Scientist: The target is a YhcH/YjgK/YiaL family protein from Odoribacter: MIIGSLTQTKRFEILHPDFKKVFEYVRSGNWQQVTAGKIILEEDKIWVNVDEVTGKSREAAKLEAHNRFIDIQIPLLQEETFGWEERGRLAMEEEEGYQVQNDILFYQERPALYFTLPVGDFVIFFPEDAHAPCIGNGKMKKMVVKVKL

The starting design is a 94-residue minibinder: QKLFLLNFLPNFKKENKKFRYIIELPDYGVKYEIKLHYNADTKLLIVQVIVKQPVDEEVVKEIRRETKKIVDEIRKRHPDVTVIKAMQVPGNSQ

The predicted pose of the binder on its target:
């Protein structure tokens, strides 16, 4: 997992061929006022979800992981707390619980650590990063970028 | 409409620019927006396509085809400008 600031993205742009475009796009907008919805940058390869959700307790937030897409998650109006765990330490078998259509597997184990990401920062979750997102109090607005491996 | 959009491209020099256009597809009864956001410091042009109503796959393909023509011509005329196309559609995302 990688945590950084949207003010300095250049070092992270080399980690994937499409990250330069993604960070250029994310940095170009004023996202606080953007209506919730989906924005397609490249069909089936890169899209941005602008989500409005109710924050979860730590207990209610389940660990999830993805097989085919990288997540870049960005709090927009408020800080967001995440749980994290190394996926290799989790017991769920992919063939039993993986949802192919949504590229998601949920886990029942608790996160190894929790961290809080302020507005203006991002976190990158690779397939090995199990994460429990959307922890907080009240209404939350966030950006979730999906980038195909 | 696309010729009109291309005529605004000569302003991609040293100034931030924003343009907004309403495009109509009368054969489908559909309107959509194209917004151009140019940042002169980064030489970045965002071509934002906004579809506010649910539309059939055929209409999406037509919008995508028209937008590709505009983006290709911008890239040809302005090879020093980075162009990112972003298509915003109404989801059944809930």
């Amino acid at each position: 997992m990688i945590i950084g600031s949207l003010t300095q993205t250049k070092r992270f742009e080399i980690l994937h061929p499409d990250f330069k475009k993604v960070f250029e796009y994310v940095r170009s907008g004023n996202w606080q006022q953007v209506t919730a919805g989906k924005i397609i940058l490249e069909e089936d390869k890169i899209w941005v979800n602008v989500d409005e959700v109710t924050g979860k307790s730590r207990e209610a937030a389940k660990l999830e992981a993805h097989n085919r897409f990288i997540d870049i998650q960005i709090p927009l109006l408020q800080e967001e707390t995440f749980g994290w765990e190394e996926r290799g330490r989790l017991a769920m078998e992919e063939e039993e619980g993986y949802q192919v259509q949504n590229d998601i597997l949920f886990y029942q184990e608790r996160p190894a650590l929790y961290f809080t990401l302020p507005v203006g920062d991002f976190v990158i979750f690779f397939p090995e990063d199990a994460h429990a997102p959307c922890i907080g109090n009240g209404k939350m607005k966030k950006m979730v970028v999906k980038v195909k491996l | 409409q696309k010729l009109f959009l291309l005529n605004f491209l000569p302003n991609f020099k040293k100034e931030n620019k924003k343009f907004r256009y309403i495009i109509e597809l009368p054969d489908y009864g559909v309107k959509y927006e194209i917004k151009l956001h140019y940042n002169a410091d980064t030489k970045l042009l965002i071509v934002q396509v906004i579809v506010k109503q649910p539309v059939d796959e055929e209409v999406v393909k037509e919008i995508r085809r028209e937008t590709k023509k505009i983006v290709d011509e911008i890239r040809k005329r302005h090879p020093d400008v980075t162009v990112i196309k972003a298509m915003q559609v109404p989801g059944n995302s809930q």

How does it sit?

Colleague: The binder's fifth strand runs along a target strand, where binder M87 makes a backbone hydrogen bond with target I40 and binder Q88 rests against target I39. Binder L44, I46, I84 and A86 cover a target helix bearing K21, E24, Y25 and S28. Binder R64 forms a salt bridge with target E43. All structures and binding outcomes here are computational estimates, and none has been measured.

Scientist: Taking that as the parent sequence, is there any predicted binding penalty from I46R/I84V/A86I/V89I?

Colleague: Yes, a large predicted one, and the candidate has no reliable placement. Binder I46, I84 and A86 all meet target Y25 in the parent, so added charge and bulk may disrupt that nonpolar patch.

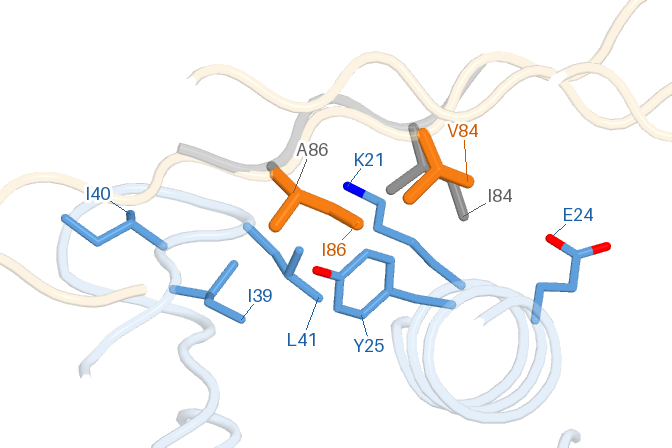
I84V and A86I laid onto the parent's pose near target K21, E24 and Y25, with old side chains gray, new ones orange and target residues blue. Here and below, any dashes link polar atoms that lie close in one sampled model; the discussion ignores those that don't recur across predictions.

Scientist: Would L44E/I84L/K85H/A86V strengthen the modelled grip?

Colleague: No, the predicted grip is far weaker, with no dependable pose. L44E puts an acid where leucine meets target E24, inviting repulsion, and valine may crowd target Y25.

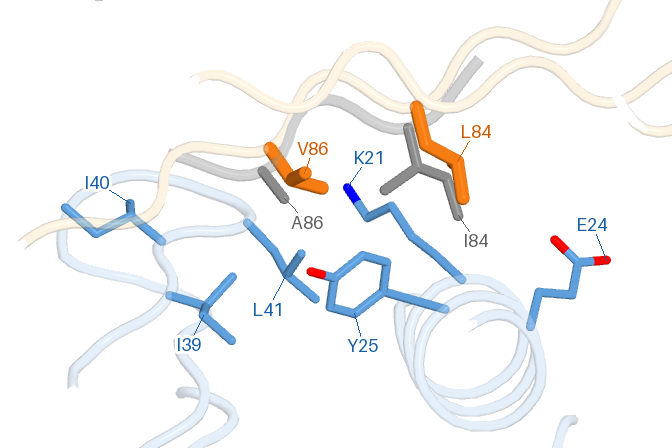
A86V and I84L near target K21, E24 and Y25.

Scientist: Would D80E/A86G/M87L/V89L be expected to raise or lower binding?

Colleague: Lower it, by prediction, and the docking becomes uncertain. Glycine removes the methyl group touching target Y25 and may loosen the binder strand, though the other mutations could contribute.

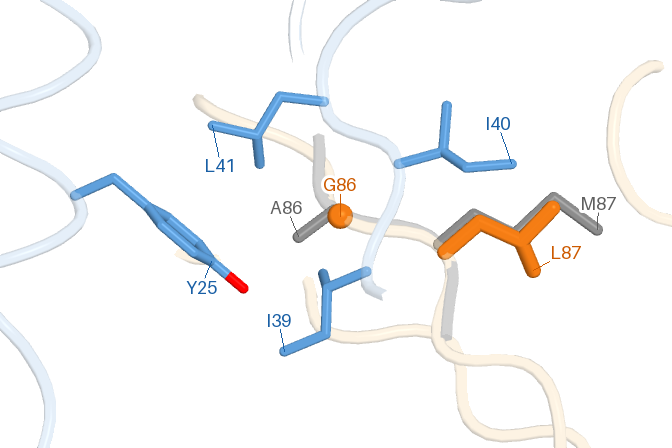
A86G and M87L near target Y25 and I40.

Scientist: Does L44I/K85S/A86N/V89A improve recognition?

Colleague: No, predicted recognition worsens sharply, and no clear pose emerges. Asparagine brings a polar amide to the alanine's spot against target Y25, perhaps without a hydrogen-bonding partner.

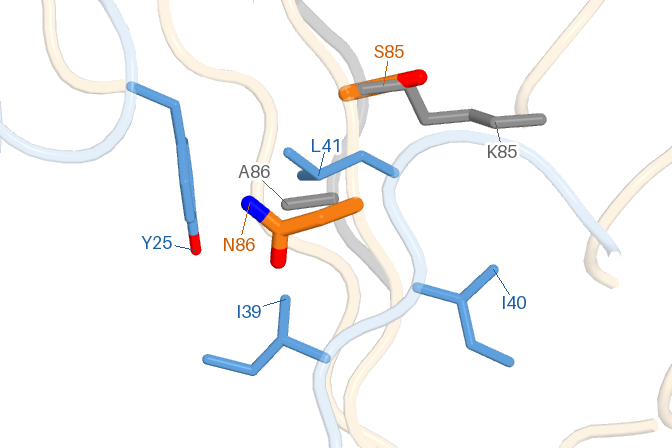
A86N and K85S laid onto the parent's pose near target Y25 and L41.

Scientist: Say what L44V/K85P/M87Q/V89D does to the interaction.

Colleague: Nothing notable in predicted strength, so the parent stays. The pose shifts, however. Binder Q87 leans on target I40 without the backbone bond, and binder I46 leaves target Y25 and S28. New contacts from binder K18, K35 and H37 to target Q33, T35 and V34, respectively, may compensate.

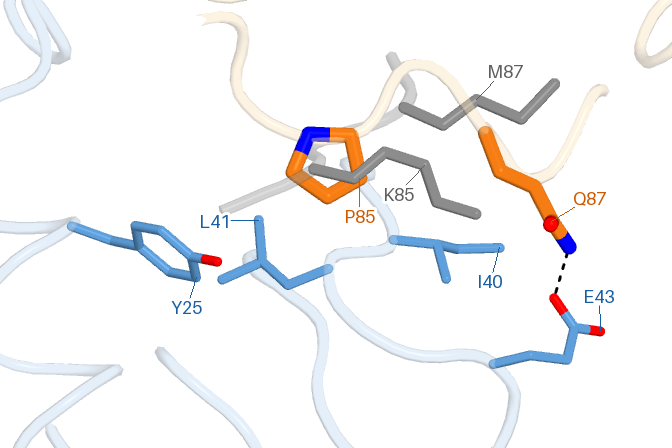
M87Q and K85P near target I40 and L41.

Scientist: Is predicted binding enhanced by I46V/R64K/I84V/A86N?

Colleague: No, it is predicted to be greatly diminished, with no trustworthy pose. The valines trim the surface covering target Y25, and asparagine again adds polarity there. Their separate effects are unknown.

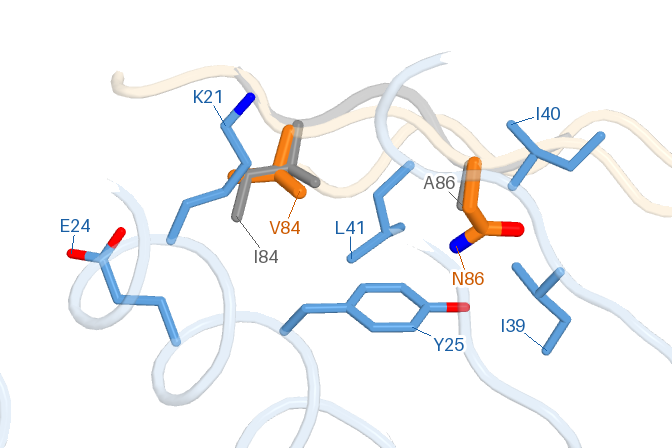
I84V and A86N laid onto the parent's pose near target K21, E24 and Y25.

Scientist: Any penalty from D27E/Y32F/V55I/M87L?

Colleague: None predicted, and no bonus, so the parent stays. Binder L87 keeps the backbone bond and adds nonpolar contact with target I40, while binder Q48 gains a hydrogen bond to target Y25, without evident benefit. The other mutated positions make no lasting contact.

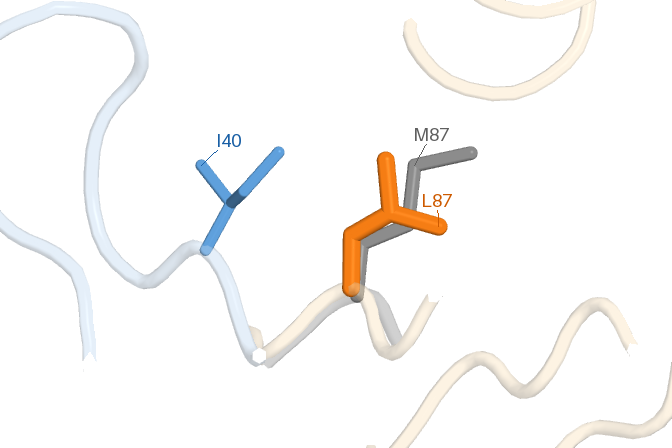
M87L beside target I40.

Scientist: Would K85R/M87L strengthen the modelled grip?

Colleague: Yes, greatly, by prediction, and this becomes the parent sequence. Binder L87 again nestles against target I40, while binder R85, like the lysine, only grazes target I40 and L41. Binder I46 now reaches target N30, and binder Q88 reaches target V34. M87L brought no gain in other company, so arginine or the pairing may matter, but the contacts don't explain so large a gain.

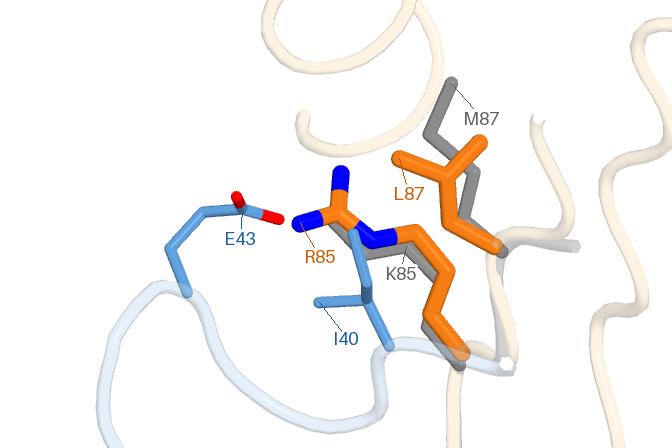
M87L and K85R near target I40 and E43.

Scientist: Relative to that parent, would K35R/I46E/R64K/R85Y be expected to raise or lower binding?

Colleague: It is predicted to lower it a lot, leaving the placement unresolved. Glutamate replaces the isoleucine against target Y25, S28 and N30, where burying a charge could be costly. The newly acquired arginine goes too.

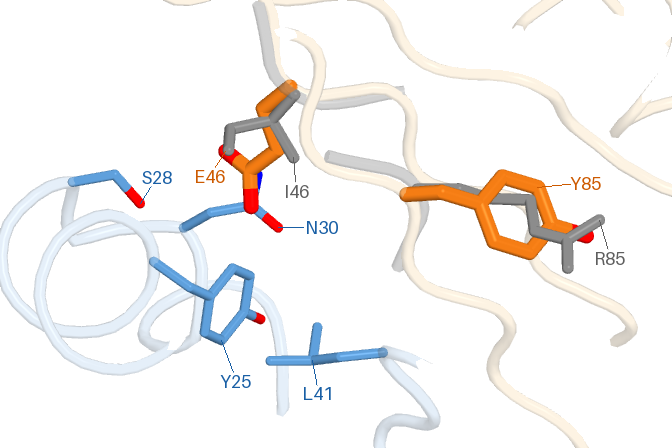
I46E and R85Y laid onto the parent's pose near target Y25, S28, N30 and L41.

Scientist: Does Y28F/H37S/Q53E/R64L improve recognition?

Colleague: Yes, predicted recognition improves, making this the parent sequence. Binder L64 still touches target E43, without the salt bridge, and binder position 37 loses its hydrogen bond to target N30. The recent contacts with target N30 and V34 also go. However, binder V89 now lies against target K38 and bonds to its backbone. That longer strand pairing may outweigh the losses, though no single mutation can be credited.

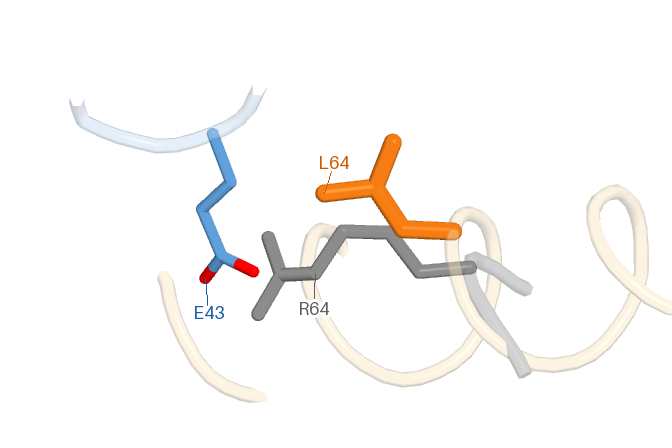
R64L beside target E43.

Scientist: What does L87D/Q88L/V89L/P90A do to the interaction?

Colleague: It loosens it drastically in the prediction, and no convincing pose remains. This rewrites the stretch paired with target K38 to I40. Aspartate is a poor strand former and probably a poor neighbor for the hydrophobic target I40.

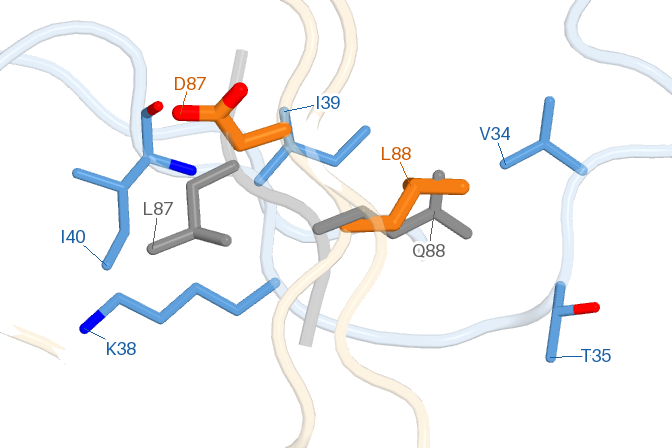
L87D and Q88L laid onto the parent's pose near target K38, I39 and I40.

Scientist: Is computed binding enhanced by I46V/A86T/L87F/G91A?

Colleague: No, expected binding falls steeply, and the docking is unreliable. Threonine and phenylalanine enlarge the side chains facing target Y25 and I40, possibly holding the strands apart.

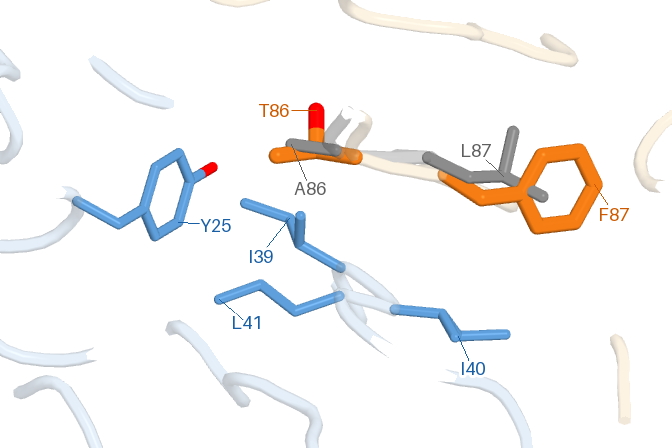
A86T and L87F near target Y25 and I40.

Scientist: Any penalty from K61I/G91S?

Colleague: Yes, a predicted penalty. Binder K61 lies against target E43, which isoleucine hardly reaches, so losing a positive charge near that acid may hurt. Serine skims target A36 and G37 as glycine does, but could restrict the binder's loop.

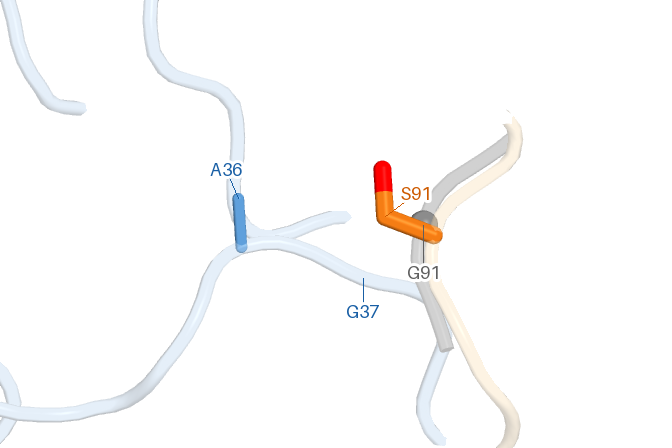
G91S near target A36 and G37.

Scientist: Would I63L/V89L strengthen the modelled grip?

Colleague: No, predicted binding stays roughly level, and the parent stands. Binder L89 keeps the backbone bond to target K38 but loses valine's snug contact, while binder L44 regains contact with target E24. Binder position 63 stays off the interface.

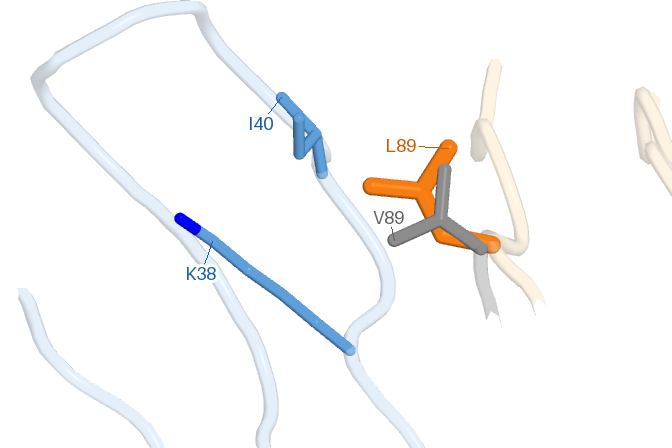
V89L near target K38 and I40.

Scientist: Would I46Q/L64I/A86L/V89W be expected to raise or lower binding?

Colleague: Lower it greatly, the prediction says, with no credible pose. Glutamine adds polarity beside target Y25, while leucine and tryptophan may overfill the spaces by target Y25 and K38.

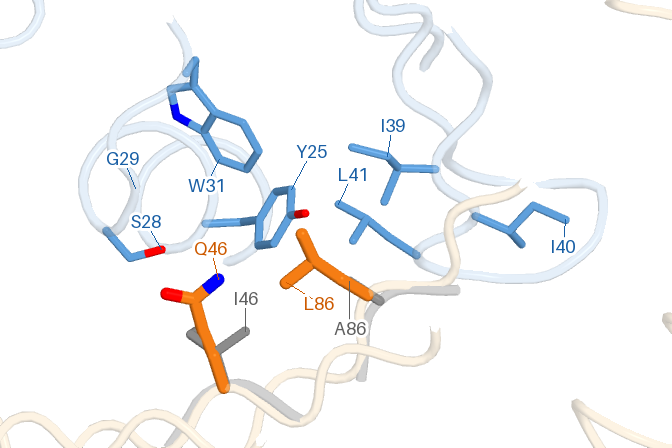
A86L and I46Q laid onto the parent's pose near target Y25 and S28.

Scientist: Does F19S/Y32F/I63L/V89L improve recognition?

Colleague: No, predicted recognition is about the same, so nothing is carried forward. Binder L89 again retains just the backbone bond to target K38, and the other mutations lie outside the interface. Binder Q48 gains a hydrogen bond to target Y25, again without apparent benefit.

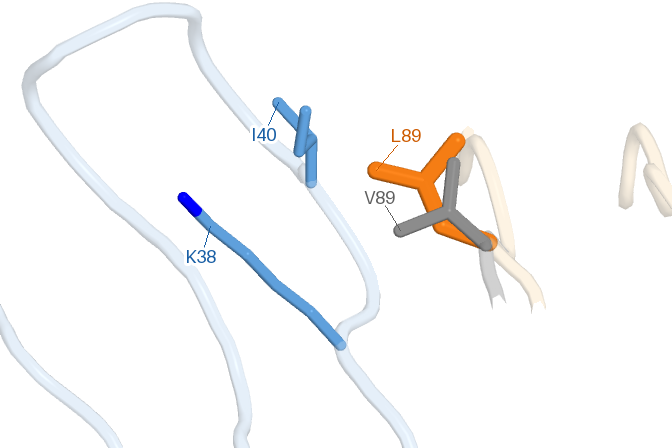
V89L beside target K38 and I40.

Scientist: What does A86N/Q88L/P90A/G91E do to the interaction?

Colleague: It loosens it severely in the model, leaving the pose undetermined. Asparagine may again fit poorly against target Y25, and the binder's contact with target I39 and its following loop are altered too.

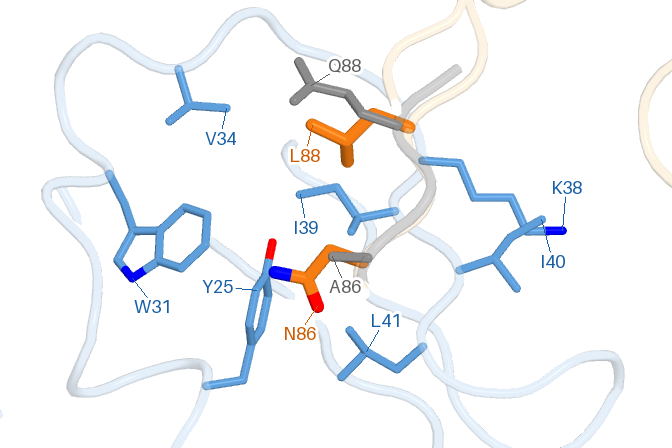
A86N and Q88L laid onto the parent's pose near target Y25 and I39.

Scientist: Is modelled binding enhanced by L3N/K17G/I46V/K68Q?

Colleague: Yes, predicted binding is enhanced, and this becomes the parent sequence. Binder V46 touches target N30 instead of Y25 and S28, and binder Q88 moves from target I39 to V34. The other mutated positions make no lasting contact, and these exchanges don't clearly explain the gain. The earlier losses with I46V may owe more to accompanying mutations, which included changes to binder A86.

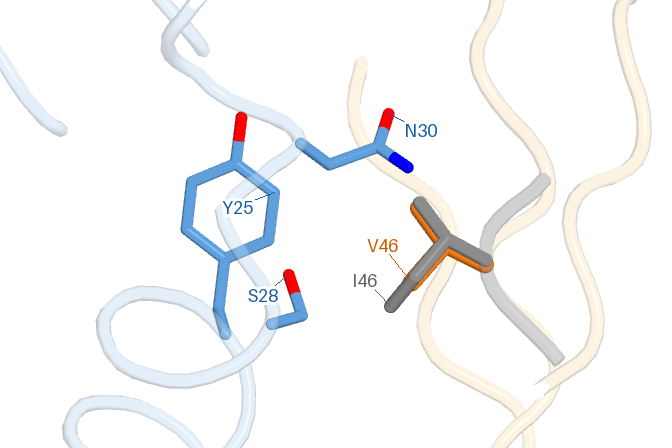
I46V near target Y25, S28 and N30.

Scientist: Which design is best overall?

Colleague: That one, with a confidently modelled interface and far better predicted binding than the start. It carries K85R/M87L, Y28F/H37S/Q53E/R64L and L3N/K17G/I46V/K68Q.

Its sequence is: QKNFLLNFLPNFKKENGKFRYIIELPDFGVKYEIKLSYNADTKLLVVQVIVKEPVDEEVVKEILRETQKIVDEIRKRHPDVTVIRALQVPGNSQ

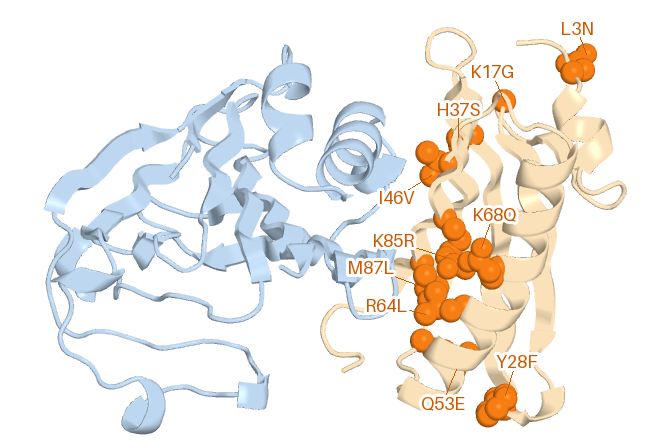
The final complex, with the target pale blue, the binder pale orange and side chains that differ from the start as orange spheres.

Scientist: What does this target want from a binder?

Colleague: The predictions favor a strand whose backbone pairs with target I40 and K38, using leucine at binder position 87 and valine or leucine at 89. Binder R85 accompanies L87 in the largest gain, and binder Q88 supports the edge at target V34.

Against the target helix, they favor nonpolar side chains of modest size: binder L44 at target E24, binder I84 across target K21, E24 and Y25, and binder A86 at target Y25. Every candidate replacing that alanine fares worse, although each carries other mutations. Nearby, binder position 46 suits valine or isoleucine. Beside target E43, they favor binder K61, with leucine acceptable at 64, so the original salt bridge appears dispensable.

They argue against charged or polar side chains at binder position 46, aspartate or an aromatic ring at 87, and an acid facing target E24, with the caution that all of these come bundled with other mutations.